A glutamate on a strand, with valines for neighbours, gave this site its character: a charge right beside a greasy patch. The target was a predicted DNA-binding protein of the UPF0251 family from Desulfuromusa, possibly just one domain of it, and the binder was an antibody Fv. Nothing was measured experimentally, so all structures and binding effects here are computational predictions.

Target: MSPRPRKPRKCCPSRRPADHMFKPAGTPVSKLQVVELEADELEALSLCDRDAMTQAEAGEQMEVSRGTVQRLVTSGRKKIIEALLSGHVLVIKPHD

Starting Fv: VH: EVKLQESGPSLVKPSQTLSLTCSVTGDSLDSSYWSWIRQFPGNRLEYMGFVYYNGSTKYNPSLKSRISITRDTSKNQYYLDLNSVTTEDTAVYYCANSSLDYWGQGTTVTVSS VL: DIELTQSPATLSVTPGNSVSISCRASQSLARSEDLDVLFWYQQKSHESPRLLIKYALFLVSGIPSRFSGSGSGTDFTLSINSVETEDLAVYFCQQAKQSPKTFGGGTKLEIK

The two are predicted to dock like this:
């Protein structure tokens, strides 16, 4: 085994959202709860649900396992649906 | 729910390497990123850095030459190594998740001769 | 680095009264309109910090409704309406707009 079994990866996912906050129209901010979508969740959803990659293909591009992509997609989908159905603010978490 | 637990020595001599472990349950290190923060005497908090799900890291520039954060996903643990410590590194050390809403209980590390 | 300045450093209050804690940032924390990347924490003695408010305005589930956050840009406020004895703690603001993440110096709330 080499000292590094994988090549170094970029620190941050590359997808950029159109905005960092999506909220129900007409509801006062003080009455809203926040659902935070992580940058890696957005990346996985973009590859699988927008670009129609399999989870294995997305895993190759993200340099993570297919199982990791599955967890990210499952979590991201749940967060988006929860925000839509419960009227929460969806915040795309700032990437550091 | 997510739980984090710090462990490691409470006393380290100057010029040595401080090494700590964070054990995580209720979530996987294969997603998001995982942080180390410290709190000095007098309450000041300093964000030290993090390790990403893919193993890459980002460090506070004030520590960049001395700090290393690594992980072992098979044990669901991540680690802090801080080299060449001085008494100014005496602090309570915390591990935390990416949103900083789950913190460990903290472990006090004293650097003294 | 973005510097966060909290005031006052120490605050004494009688239970039932209301208080406000200020956090001023050296530069704007706005990520987009209406989204300021500022967080508030409570830390009781011998405990780790507890998140109270996300993105300046949003109360975390399970935190009492007497806590609220306000402000935008560079000026932010944590308000505690009708302070209770259990609110004795140090309060911190924290920004995640720009790396490295930074914390305010803290405000100690004392109960008379």
């Amino acid at each position: 085994m080499s000292p590094r079994p994988r090549k170094p990866r970029k620190c941050c996912p590359s997808r950029r959202p159109a905005d960092h906050m999506f909220k129900p129209a007409g509801t006062p901010v003080s009455k809203l709860q926040v659902v935070e979508l992580e940058a890696d969740e957005l990346e996985a959803l973009s590859l699988c649900d927008r670009d129609a990659m399999t989870q294995a293909e997305a895993g190759e591009q993200m340099e993570v396992s297919r199982g990791t992509v599955q967890r990210l997609v499952t979590s991201g989908r749940k967060k988006i649906i929860e925000a839509l159905l419960s009227g929460h603010v969806l915040v795309i978490k700032p990437h550091d | 729910e997510v739980k984090l637990q710090e462990s490691g020595p409470s006393l380290v001599k100057p010029s040595q390497t401080l090494s700590l472990t964070c054990s995580v349950t209720g979530d996987s290190l294969d997603s998001s990123y995982w942080s180390w923060i410290r709190q000095f005497p007098g309450n000041r908090l300093e964000y030290m850095g993090f390790v990403y799900y893919n193993g890459s890291t980002k460090y506070n520039p004030s520590l960049k030459s001395r700090i290393s954060i690594t992980r072992d996903t098979s044990k669901n643990q991540y680690y802090l190594d801080l080299n060449s410590v001085t008494t100014e590194d005496t602090a309570v050390y915390y591990c935390a998740n990416s949103s900083l809403d789950y913190w460990g209980q903290g472990t006090t590390v004293t650097v003294s001769s | 680095d973005i510097e966060l300045t909290q005031s006052p450093a120490t605050l004494s209050v009688t239970p039932g009264n209301s208080v406000s804690i200020s956090c001023r940032a050296s530069q704007s924390l706005a990520r987009s309109e209406d989204l300021d990347v500022l967080f508030w924490y409570q830390q009781k003695s011998h405990e780790s910090p507890r998140l109270l408010i996300k993105y300046a305005l949003f109360l975390v589930s399970g935190i009492p409704s007497r806590f609220s956050g306000s402000g935008s840009g560079t000026d932010f406020t944590l308000s505690i309406n009708s302070v209770e004895t259990e609110d004795l703690a140090v309060y911190f603001c924290q920004q995640a707009k720009q790396s490295p993440k930074t914390f305010g110096g803290g405000t100690k709330l004392e109960i008379k």

Numbering runs sequentially along each chain, with no antibody scheme. Binder residues are marked heavy or light, and unmarked residues belong to the target. Each candidate was compared with the baseline, the best design up to that point.

## Candidate 1: heavy D30E

Heavy D30, in CDR-H1, lay against T68 and formed a salt bridge with R71, both on a helix. With heavy D30E, the complex was predicted to be about as stable as before. The glutamate hydrogen-bonded to T68 but lost the salt bridge, probably an even trade.

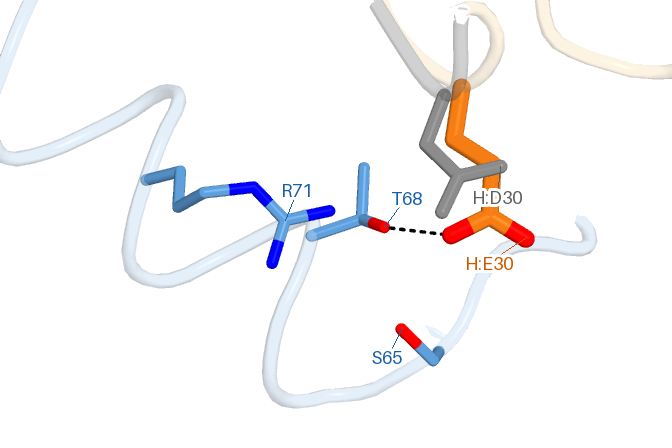
Heavy D30E near S65, T68 and R71, with the old side chain gray, the new one orange and target residues blue. These views use one predicted model apiece and draw its polar contacts as dashes; the text follows the consensus of the predictions, so the two can differ.

## Candidate 2: heavy S56G

Heavy S56, in CDR-H2, only grazed R9, K10 and C11. When heavy S56G entered the baseline, modelled binding was essentially unchanged. Glycine still brushed R9 and C11, so the serine side chain apparently contributed little.

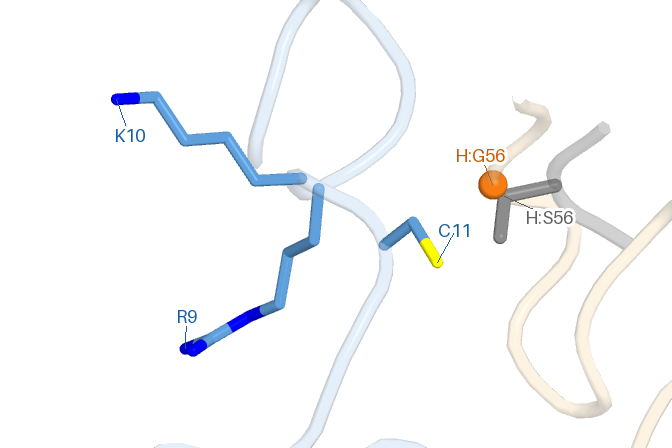
Heavy S56G beside R9, K10 and C11.

## Candidate 3: heavy S98N

Heavy S98, in CDR-H3, hydrogen-bonded to E38 and K93, also reaching K93 through its backbone. After heavy S98N, the binder was expected to bind much as before. Asparagine made only glancing contact with those residues, and the contacts don't explain why losing the hydrogen bonds cost so little.

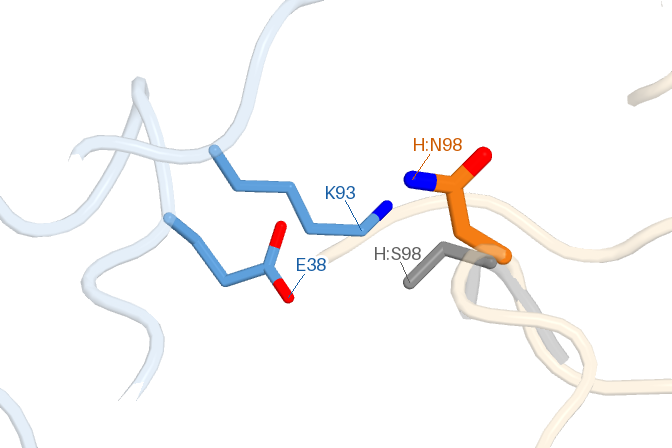
Heavy S98N with E38 and K93.

## Candidate 4: light F58D

Light F58, in CDR-L2, rested on a hydrophobic patch formed by V29, L32, V34 and V89. With light F58D, the predicted complex was far less stable. No reliable binding arrangement emerged. Aspartate is too small to cover that patch, and burying its charge among aliphatic side chains would probably cost hydration with nothing in return.

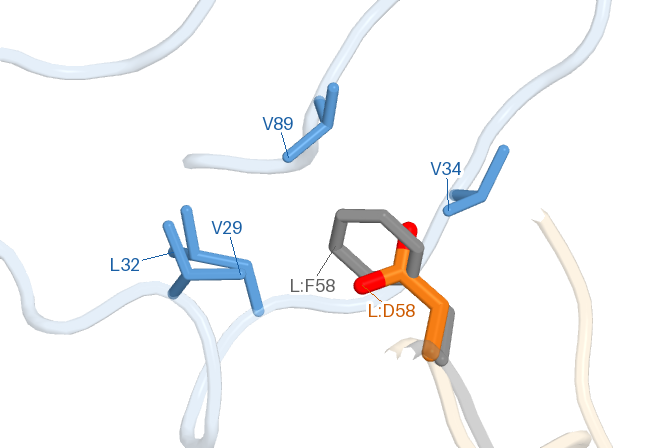
Light F58D laid onto the earlier design's pose, with V29, L32, V34 and V89.

## Candidate 5: light R31N

Light R31, in CDR-L1, leaned against H20 in a target loop. Introducing light R31N weakened predicted binding, and the Fv's placement became uncertain. Arginine's long chain and flat tip can lie along a histidine ring, whereas asparagine likely offered too little reach and surface.

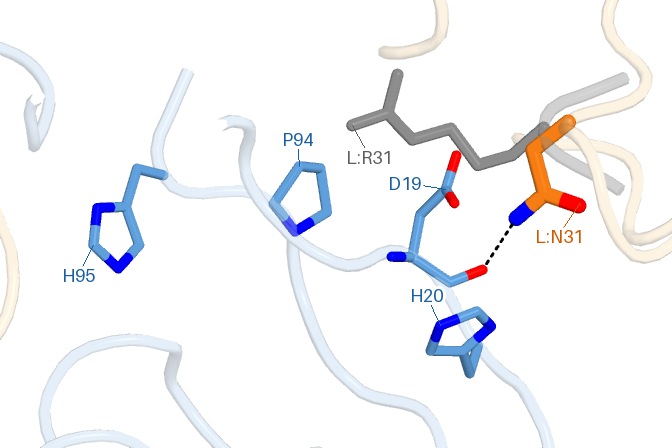
Light R31N near D19, H20, P94 and H95.

## Candidate 6: light S99P

Light S99, in CDR-L3, just skimmed D96, the last residue of the target chain. After light S99P, expected binding stayed about the same. Proline had no lasting contact with the target, and heavy Y52 came away from C11 and C12. Neither contact seemed to matter much.

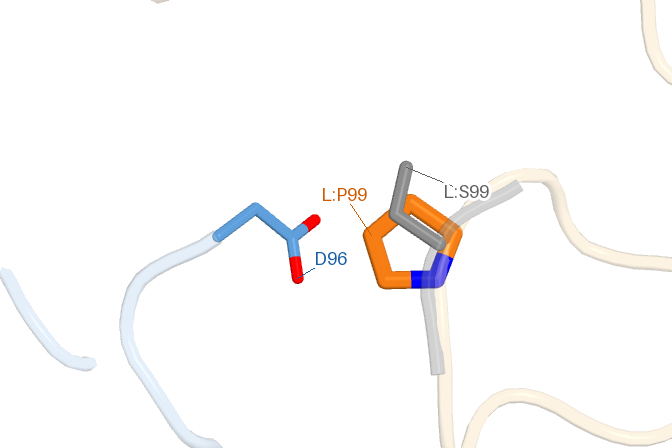
Light S99P next to D96.

## Candidate 7: light R31Y

This mutation put tyrosine where light R31 met H20. With light R31Y, the complex was predicted to be more stable, and this became the baseline.

The tyrosine lay against both H20 and P94, linking loops far apart in the target sequence. Aromatic rings pair well with histidine and proline, which plausibly explains the gain. Elsewhere, heavy S99 acquired a hydrogen bond to E36, while heavy F50 and light K101 lost their hold on D96.

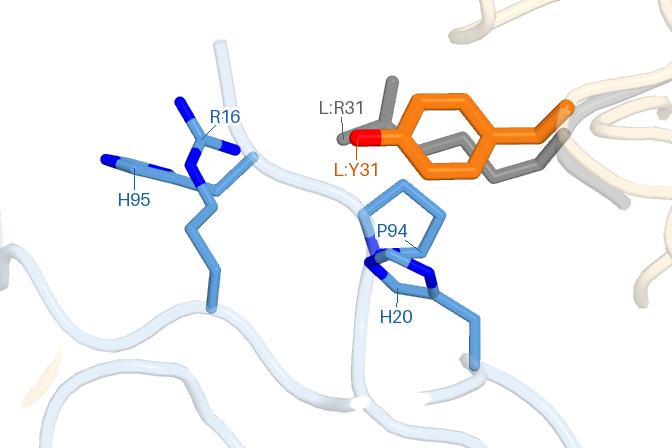
Light R31Y among R16, H20, P94 and H95.

## Candidate 8: heavy Y53S

Heavy Y53, in CDR-H2, sat against D40 and V64. When heavy Y53S was introduced, computed binding hardly moved. Serine merely brushed D40, and the salt bridge to D96 passed from heavy K58 to light K101. The large ring appeared dispensable despite its contacts.

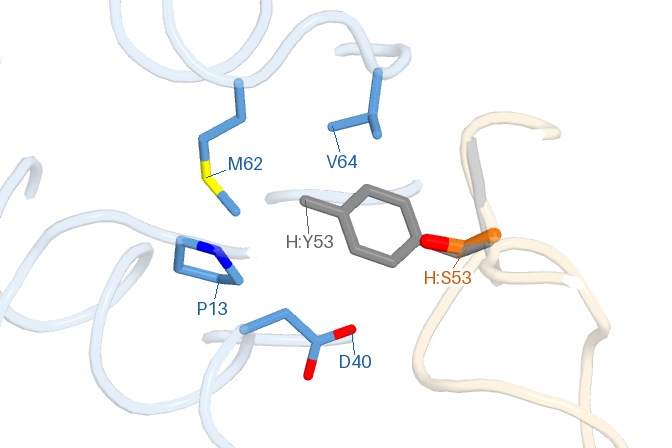
Heavy Y53S with P13, D40, M62 and V64.

## Candidate 9: heavy S56N

In this baseline, heavy S56 rested against C11. After heavy S56N, the binder was predicted to hold on about as tightly as before. Asparagine kept that contact and added none. Together with the glycine result, this suggested a position tolerant of small side chains.

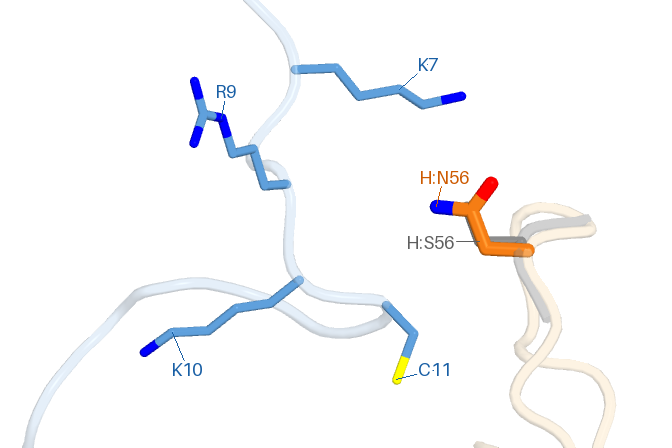
Heavy S56N near K7, R9, K10 and C11.

## Candidate 10: light Y31F

Light Y31 spanned H20 and P94, and this mutation removed only its hydroxyl. With light Y31F, modelled stability was about the same, so tyrosine stayed. Phenylalanine kept both contacts, although light V37 slipped off P94. That pointed to the ring as the useful part, with no evident need for the hydroxyl.

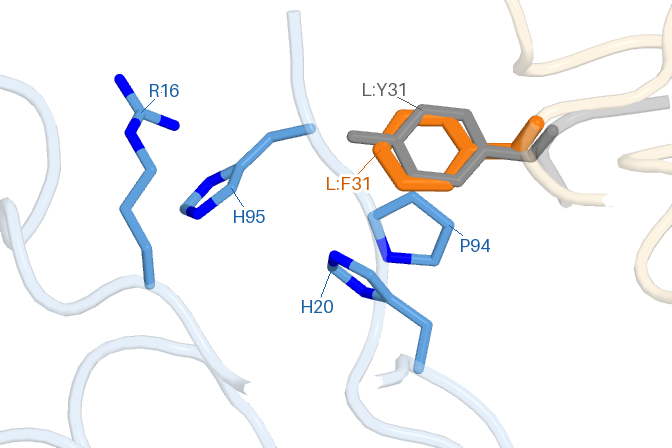
Light Y31F among R16, H20, P94 and H95.

## Candidate 11: light Y55K

Light Y55, in CDR-L2, covered V34, E36, V91 and P94 and hydrogen-bonded to E36. When light Y55K entered the baseline, predicted binding was greatly weakened, with no dependable docked structure.

Lysine might seem a natural partner for E36, but light K54 already supplied a salt bridge there. Tyrosine's ring covered the valines while its hydroxyl could satisfy the glutamate, and a flexible, charged chain probably could not do both jobs.

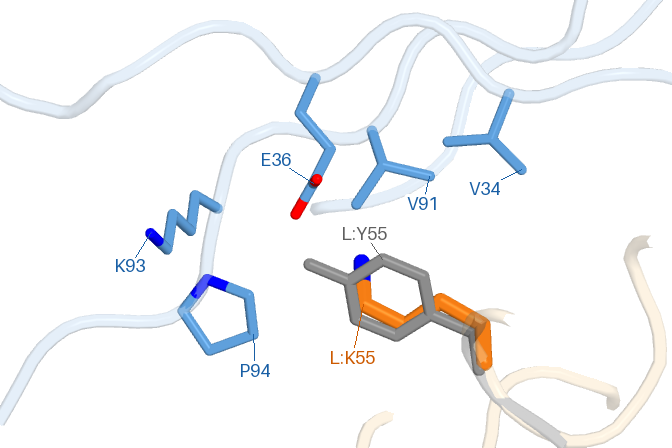
Light Y55K laid onto the earlier design's pose, with V34, E36, V91, K93 and P94.

## Candidate 12: heavy Y53V

Heavy Y53, still against D40 and V64, was swapped for valine. After heavy Y53V, the binder was expected to bind more tightly, and the mutation was carried forward.

Valine itself only grazed V64, T68 and R71, but its neighbours rearranged. Heavy Y52 gained a hydrogen bond to D40, heavy S32 traded its backbone bond to D40 for a side-chain one, and heavy F50 met C11. Heavy D30 lost its salt bridge with R71. Since serine had not helped, removing bulk was apparently not enough. Valine's branched, nonpolar shape may have seated the loop better.

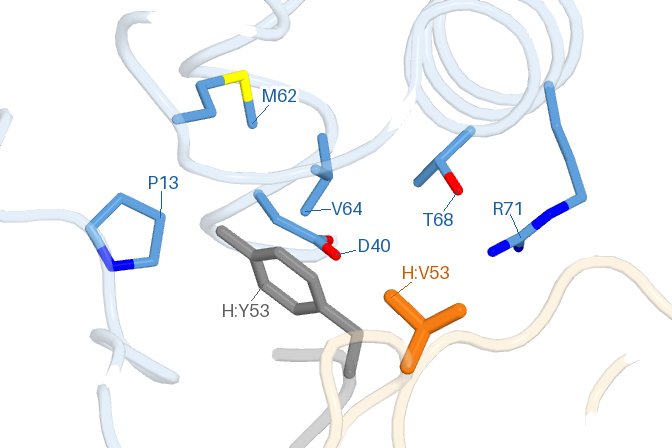
Heavy Y53V with D40, V64, T68 and R71.

## Candidate 13: heavy D30E

Heavy D30 now had only a faint contact with S75. With heavy D30E in this setting, predicted stability was again about the same. The longer glutamate grazed R71 without forming a salt bridge, so the extra reach seemed to buy little.

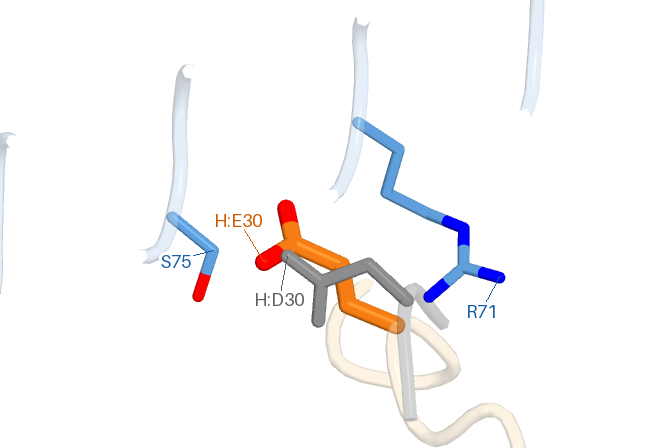
Heavy D30E near R71 and S75.

## Candidate 14: heavy S28F

Heavy S28, in CDR-H1, had no persistent contact with the target. Introducing heavy S28F left modelled binding essentially unchanged. The ring settled against R71, and heavy D30 bonded to T68 and R71. However, heavy S32 and heavy Y52 lost their hydrogen bonds to D40, and heavy N54 its bond to the E63 backbone. Gains and losses may have cancelled.

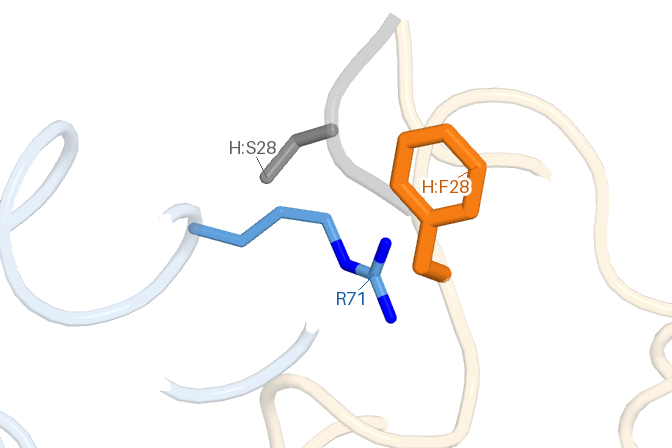
Heavy S28F beside R71, with the old binder laid onto the new pose.

## Candidate 15: heavy D30L

Leucine replaced heavy D30, which was still only brushing S75. After heavy D30L, expected binding was much as before. The new residue hydrogen-bonded to R71 through its backbone, which needs no particular side chain. The acid therefore looked optional in this baseline.

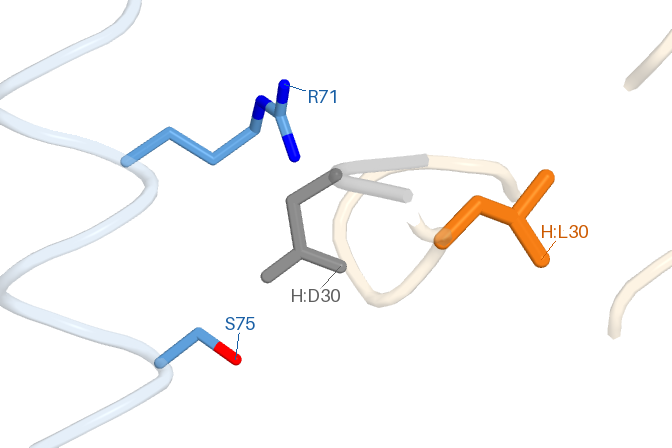
Heavy D30L near R71 and S75.

## Candidate 16: heavy Y52R

Heavy Y52, in CDR-H2, contacted C11, D40 and V64 and hydrogen-bonded to D40. With heavy Y52R, the complex was predicted to be more stable, making this the new baseline.

Arginine gave up those contacts and hydrogen-bonded to the backbone of D96. Heavy D30 engaged T68 through hydrogen bonds and regained its salt bridge with R71, while heavy S32, heavy F50 and heavy N54 lost contacts with D40, C11 and E63, respectively. A long, positive donor plausibly suited the acidic chain end. The heavy D30 bonds were a less convincing explanation, having also appeared with heavy S28F for no net benefit.

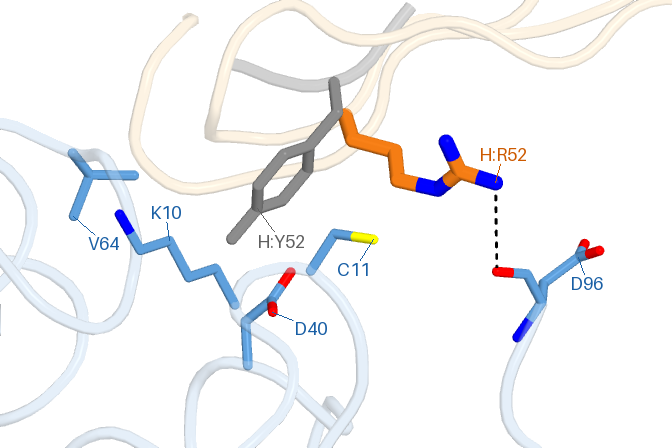
Heavy Y52R with C11, D40, V64 and D96.

## Candidate 17: light F58W

Light F58 still covered V29, L32, V34 and V89. When light F58W was introduced, computed binding weakened. Tryptophan touched M21, V29 and V34 and hydrogen-bonded to the backbone of V29 and L32, but no longer sat against the L32 side chain or V89. Light L57 also lost V29, and heavy S99 lost its bond to E36. The larger ring probably fitted the patch less well, and new hydrogen bonds did not compensate.

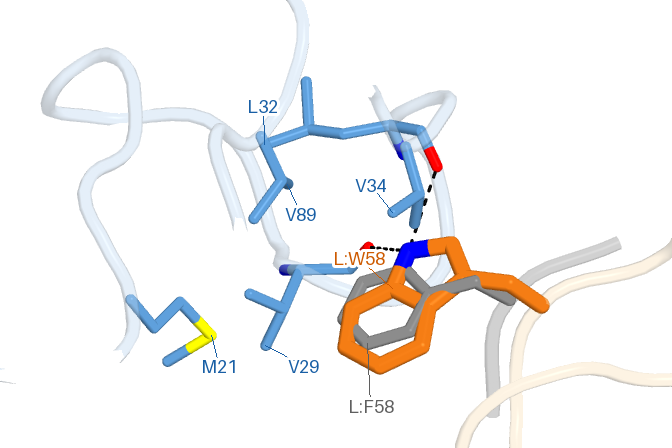
Light F58W with M21, V29, L32, V34 and V89.

## Candidate 18: heavy S28F

In this baseline, heavy S28 lightly touched R71. After heavy S28F, the binder was again predicted to bind about as before, and serine stayed. Phenylalanine lay against R71 with no other contact changes, suggesting that covering this arginine added little.

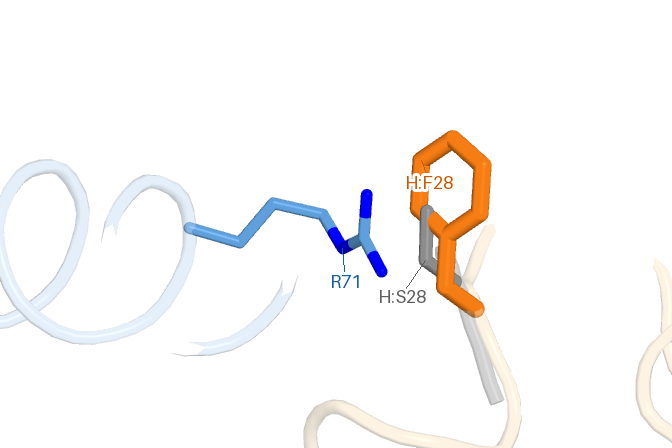
Heavy S28F beside R71.

## What the target wants

The best design carried light R31Y + heavy Y53V + heavy Y52R. Its predicted binding was far better than the starting Fv's, and its interface was modelled with confidence.

Final Fv: VH: EVKLQESGPSLVKPSQTLSLTCSVTGDSLDSSYWSWIRQFPGNRLEYMGFVRVNGSTKYNPSLKSRISITRDTSKNQYYLDLNSVTTEDTAVYYCANSSLDYWGQGTTVTVSS VL: DIELTQSPATLSVTPGNSVSISCRASQSLAYSEDLDVLFWYQQKSHESPRLLIKYALFLVSGIPSRFSGSGSGTDFTLSINSVETEDLAVYFCQQAKQSPKTFGGGTKLEIK

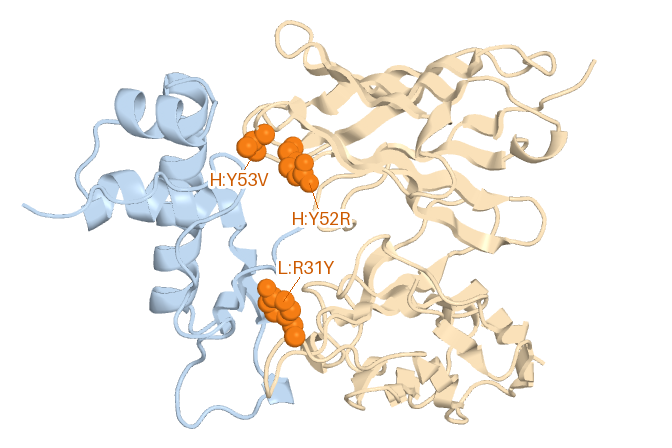
The final complex, with the target pale blue, the binder pale orange and side chains that differ from the start as orange spheres.

The predictions favored aromatic light-chain residues matched to the surfaces beneath them. Phenylalanine suited light 58 over V29, L32, V34 and V89. Tyrosine suited light 55, covering V34 and V91 while bonding to E36 alongside light K54. At light 31, either tyrosine or phenylalanine bridged H20 and P94.

On the heavy chain, they favored compact valine at position 53, which ended up against D40, and arginine at 52, reaching the D96 backbone. Heavy K58 and light K101 also formed salt bridges with D96, though neither was mutated to test its worth. Because the target may be a fragment, that chain end could look different in the full protein. Heavy 28, 30, 56 and 98 and light 99 tolerated the mutations tried without gaining from them.

The predictions argued against replacing the rings at light 55 or 58 with charged side chains, enlarging light 58 to tryptophan, or shortening light 31 to asparagine.